User: The target is gamma-glutamylcyclotransferase from a Vulcanimicrobiota bacterium.

Target sequence: MAASSAAFVDSVFVYGLLKRGFSLHHHMAQGVFAGTATVQGALCSVGQYPGLVEGAGMVRGEVYRFADIAIALEVLDEIEEYDPSNPEQSEFVRRVRPATFDADKRVVQAWCYVYNRDTKGLAPIKPGVWEQPSP

Starting nanobody, numbered sequentially along the chain: QVQLQESGGGLVQPGGSLRLSCAASGFTSSNRLMRWYRQAPGEEREFVAFILKSGSTTNYADSVKGRFTISRDNGKNTLYLQMNSLKPEDTAVYFCVAPEPKKWDSWGQGTQVTVSS

Expert: All structures and outcomes here are predictions from a structural model, plausible but not verified by measurement.

User: If Pro99Leu goes into the binder's CDR3, is the complex more or less stable?

Expert: More stable, as predicted. The starting nanobody has no reliable placement on the target, whereas this variant docks with Leu99 against the target's helical Ile79. Leucine plausibly supplies hydrophobic reach that proline lacks, and it may also free the loop's backbone. This becomes the current lead.

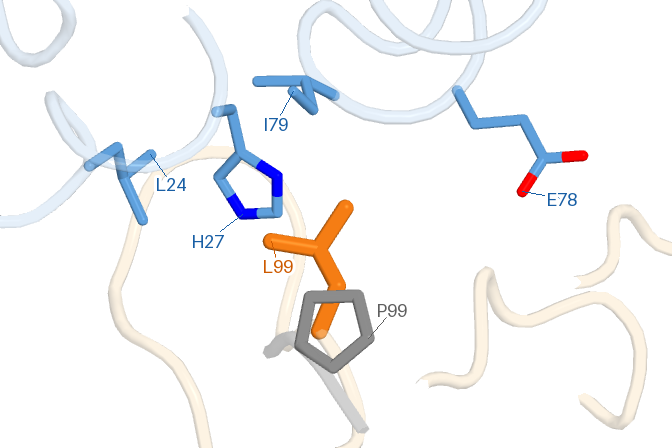
Pro99Leu with target Leu24, His27, Glu78 and Ile79; the old side chain is gray, the new one orange and the target's residues blue. Dashes in these pictures mark polar contacts in a single prediction; the text goes by what most predictions agree on, which may be fewer bonds.

User: Would Pro101Phe with Asp105Tyr, both in CDR3, make the binder better?

Expert: Probably not; it looks worse. In the current lead, Pro101 rests on target Glu81, and Asp105 hydrogen-bonds to target His26 and His27. With two bulky aromatics there, the model finds no convincing pose. Either edit could be responsible, and neither is kept.

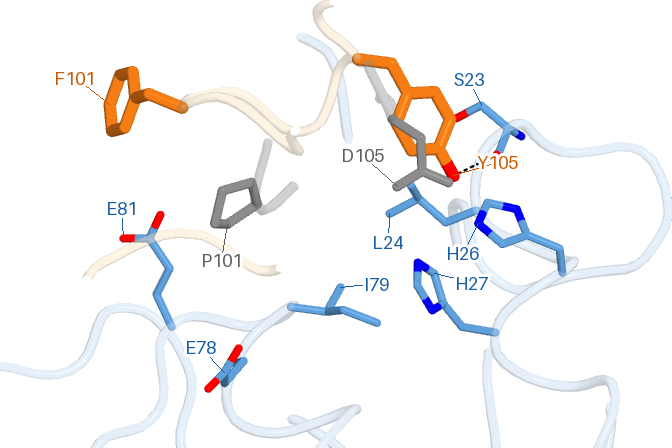
Pro101Phe and Asp105Tyr, with target His26, His27 and Glu81 among the residues drawn.

User: Lys102Arg in CDR3: good idea or bad idea for binding?

Expert: Good idea; predicted affinity rises. Lys102 lies against target Tyr49, Glu80 and Phe92, forming a salt bridge with Glu80. Arg102 keeps only Tyr49 of these, but adds a hydrogen bond to it and pairs with target Glu91. Its broad guanidinium group seems suited to engaging both partners. The edit is kept.

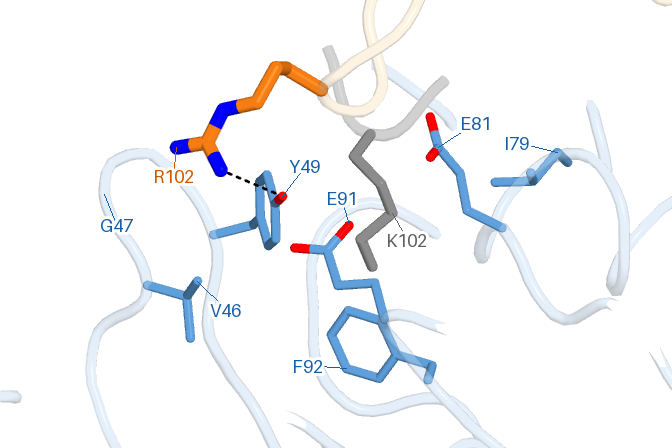
Lys102Arg, with target Tyr49, Glu91 and Phe92 among the residues drawn.

User: Would a variant with Leu52Pro in CDR2 and Lys103Arg in CDR3 outcompete the current lead?

Expert: No, it is predicted to lose. Arg103 keeps lysine's contacts with target Leu17, Leu24, Tyr49, Phe92 and Glu80, and adds Ile79 and a salt bridge to Glu91. But Leu52 covers target Glu74, Val75 and Glu78, while proline only grazes Glu78. Binder Phe50 also loses target Ile71, and binder Thr57 its hydrogen bond to Glu74. The loosened CDR2 may explain the drop, though this step doesn't separate the edits. Both are discarded.

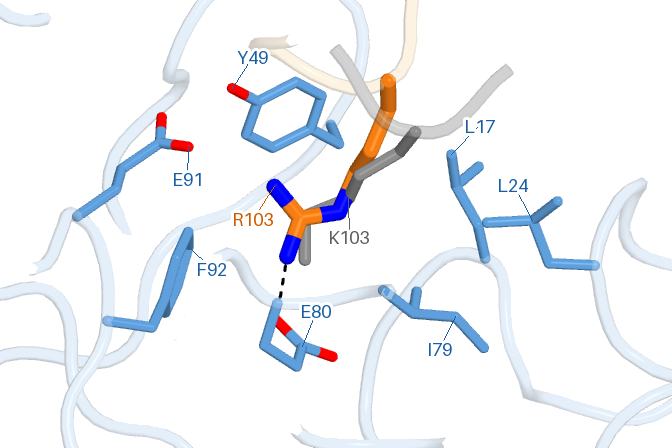
Lys103Arg with target Leu17, Leu24, Tyr49, Ile79, Glu80, Glu91 and Phe92.

User: Can a variant with Leu99Val and Lys103Met out-bind the current lead?

Expert: No, it falls far short in the prediction, with no dependable docking left. Valine is shorter than the leucine that reaches target Ile79. Methionine could mimic lysine's greasy stem among target Leu17, Leu24, Tyr49 and Phe92, but cannot form its salt bridge to Glu80. Either loss might matter, and the current lead stands.

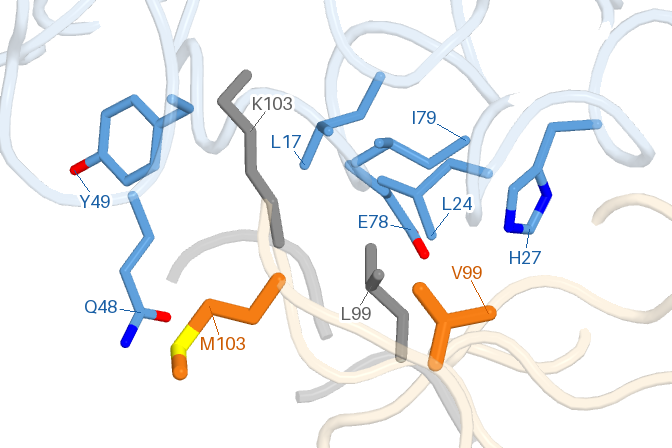
Leu99Val and Lys103Met, with target Leu17, Leu24, Tyr49 and Ile79 among the residues drawn.

User: Is binding better after Lys53Ser and Thr57Ser in CDR2, or not?

Expert: Not better; predicted binding is about unchanged. Ser53 keeps the backbone hydrogen bond to target Glu78 and swaps lysine's packing for another hydrogen bond. Ser57 retains a hydroxyl and still bonds to target Glu74. Elsewhere, binder Leu33 gains contact with target Val75, while binder Tyr37 loses its hydrogen bond to His26. These trades apparently balance, and the edits aren't adopted.

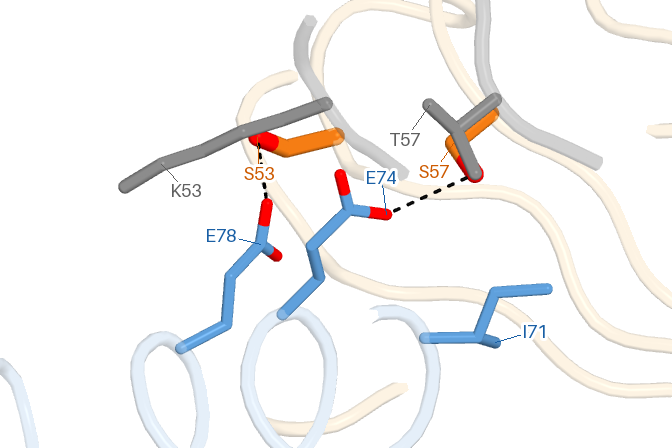
Lys53Ser and Thr57Ser with target Ile71, Glu74 and Glu78.

User: With Phe50Glu in CDR2, is the complex more or less stable?

Expert: Much less stable, according to the model, which can no longer place the binder with confidence. Phe50 covers Ile71 and Val75 on a target helix. Glutamate removes the ring and puts a negative charge against a hydrophobic patch flanked by glutamates, a likely mismatch. Phe50 stays.

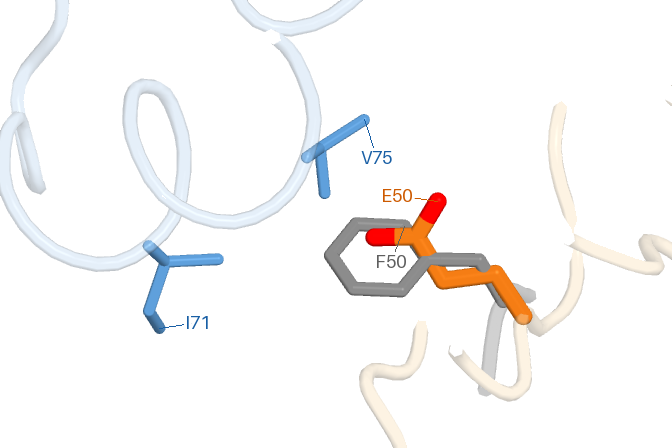
Phe50Glu with target Ile71 and Val75.

User: Would Arg102Tyr with Asp105Tyr make the binder better?

Expert: Probably not; it looks far worse, and no clear pose emerges. Tyrosine cannot reproduce Arg102's salt bridge to target Glu91, and it may be too large for Asp105's place beside target His26 and His27. Asp105Tyr has now appeared in two weaker variants, though never alone. Both edits are dropped.

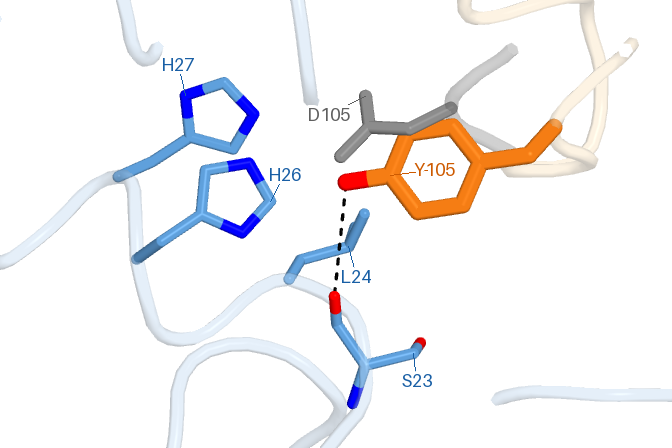
Asp105Tyr with target Ser23, Leu24, His26 and His27.

User: Asn31Ile in CDR1 plus Ser54Lys in CDR2: good idea or bad idea?

Expert: Good idea; predicted affinity rises sharply. Position 31 makes no lasting target contact before or after, and Lys54 only brushes target Glu78, which Ser54 doesn't reach. The larger change is among their neighbors. Binder Arg32 gains a salt bridge to Glu78 and a hydrogen bond to its backbone, and Leu99 now leans on it, while Leu52 and Lys53 let go of it. The gain may come from this rearrangement, with added positive charge suiting the acidic helix. Both edits carry forward, with neither one's share known.

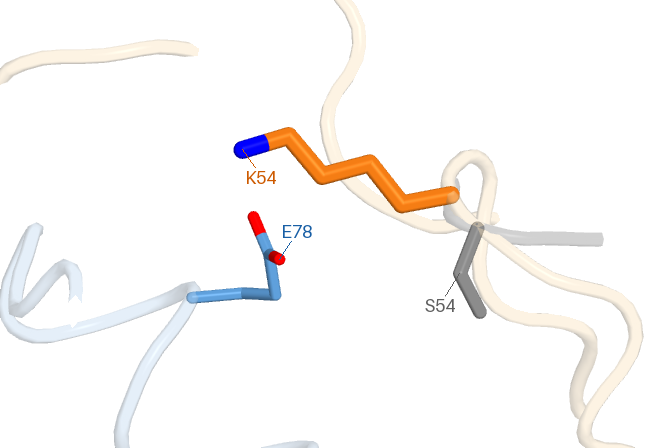
Ser54Lys with target Glu78.

User: Would Leu33Val in CDR1 with Lys103Arg outcompete the current lead?

Expert: No, plausibly it would lose. Leu33 lightly touches target His27, Val75 and Glu78, whereas Val33 settles against Glu78 alone. Arg103 again adds target Ile79 and Glu91, but binder Arg32 loses its hydrogen bond to the Glu78 backbone, which may be the cost. Arginine's extra contacts have not delivered a better design in either pairing. Neither edit is kept.

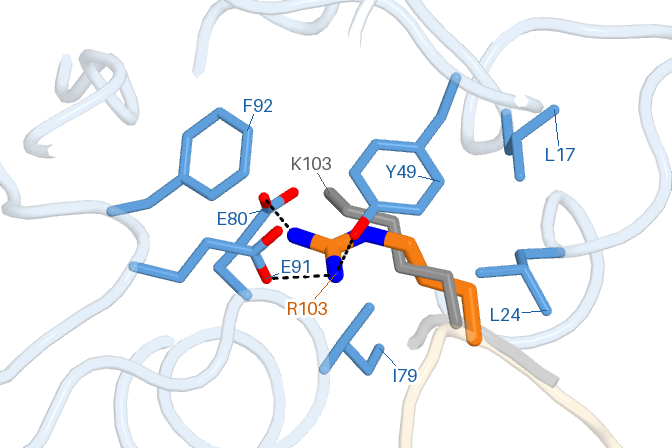
Lys103Arg with target Leu17, Leu24, Tyr49, Ile79, Glu80, Glu91 and Phe92.

User: Can Lys53Arg with Arg102Asn out-bind the current lead?

Expert: No, it is expected to fall short. Neither lysine nor arginine at 53 holds on to the target. Asn102 keeps the backbone hydrogen bond to target Glu81, but loses all contact with Tyr49 and the salt bridge to Glu91. That short, neutral side chain is the likelier cause. The current lead is unchanged.

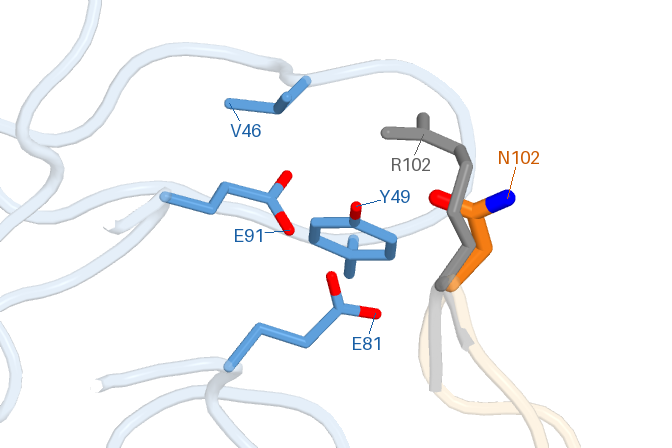
Arg102Asn with target Val46, Tyr49, Glu81 and Glu91.

User: Is binding better after Glu100Leu and Asp105Glu in CDR3, or not?

Expert: Better, yes, in the prediction. Glu105 preserves the hydrogen bonds to target His26 and His27, and its longer side chain lies against Leu24 and His26 instead of His27. Position 100 has no stable contact either way, though removing its negative charge could help near an acidic surface. Either edit may contribute, and both join the current lead.

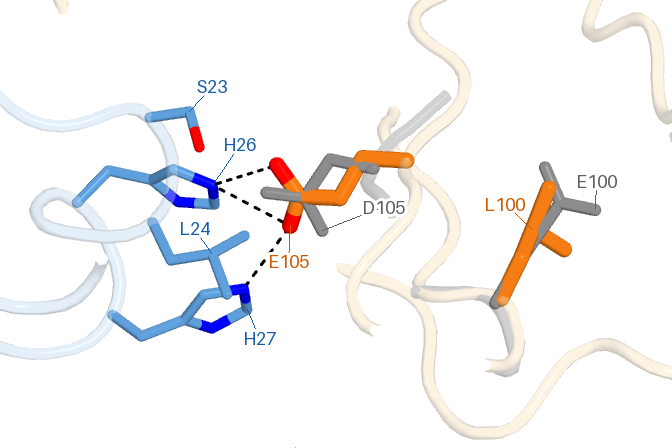
Glu100Leu and Asp105Glu with target Ser23, Leu24, His26 and His27.

User: If Lys53Ile and Gly55Ser go into CDR2, is the complex more or less stable?

Expert: More stable, as modelled. Position 53 remains without a persistent target contact, and Ser55 just skims target Glu74, which glycine doesn't. The contacts don't explain the gain; a subtle change in loop shape is one possibility. Both edits are kept.

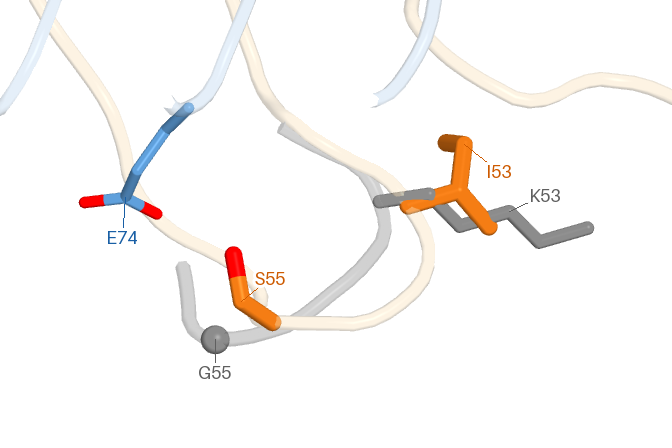
Lys53Ile and Gly55Ser with target Glu74.

User: Would Arg35Tyr in CDR1 make the binder better?

Expert: Probably not; it looks worse. Both side chains hydrogen-bond to target His27 and rest against it, so the contacts leave the drop unexplained. Arginine's charge or flexibility may matter, and it stays.

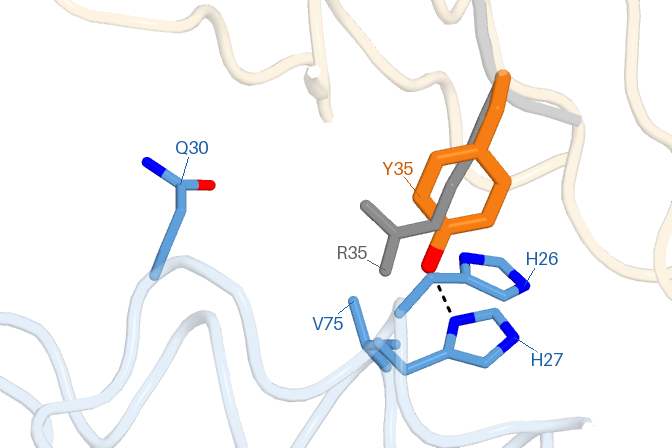
Arg35Tyr with target His26, His27, Gln30 and Val75.

User: Ser55Met in CDR2: good idea or bad idea?

Expert: Neither, really. Predicted binding holds steady. Methionine, like serine, makes only glancing contact with target Glu74, so its extra length apparently finds nothing to grip. Ser55 stays.

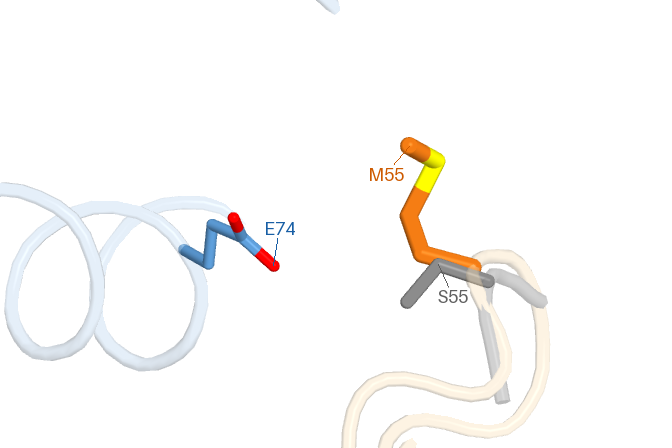
Ser55Met with target Glu74.

User: Which design comes out best overall?

Expert: The one carrying Asn31Ile, Lys53Ile, Ser54Lys, Gly55Ser, Pro99Leu, Glu100Leu, Lys102Arg and Asp105Glu. It is predicted to bind far better than the start, with a confidently modelled interface.

Its sequence is: QVQLQESGGGLVQPGGSLRLSCAASGFTSSIRLMRWYRQAPGEEREFVAFILIKSSTTNYADSVKGRFTISRDNGKNTLYLQMNSLKPEDTAVYFCVALLPRKWESWGQGTQVTVSS

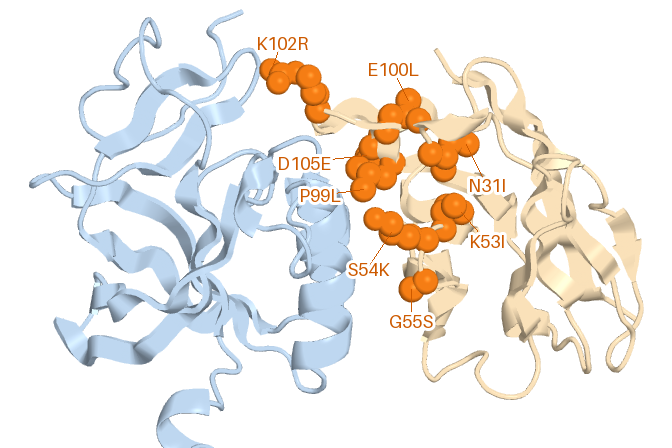
The whole final complex, with the target pale blue, the binder pale orange and side chains that differ from the start as orange spheres.

User: What does this target want from a binder?

Expert: The predictions favor positive side chains facing its glutamates: binder Arg32 at Glu78, Arg102 at Glu91 and Tyr49, and Lys103 at Glu80, with its stem among hydrophobic residues. They favor substantial hydrophobic groups along the target's helical Ile71, Val75 and Ile79, supplied by binder Phe50, Leu52 and Leu99.

The target's His26 and His27 take hydrogen-bonding partners, namely binder Glu105, Arg35 and framework Tyr37, with Trp107 lying against His26. At the edges, binder Thr57 bonds to target Glu74, while Asn59 and Phe47 meet target Gln30.

The clearest edits to avoid are glutamate at binder position 50 and tyrosine at 35, each tested alone. Evidence from paired edits also argues, less firmly, against aromatics at 101, 102 or 105, shorter side chains at 33, 52, 99 or 102, and replacing Lys103.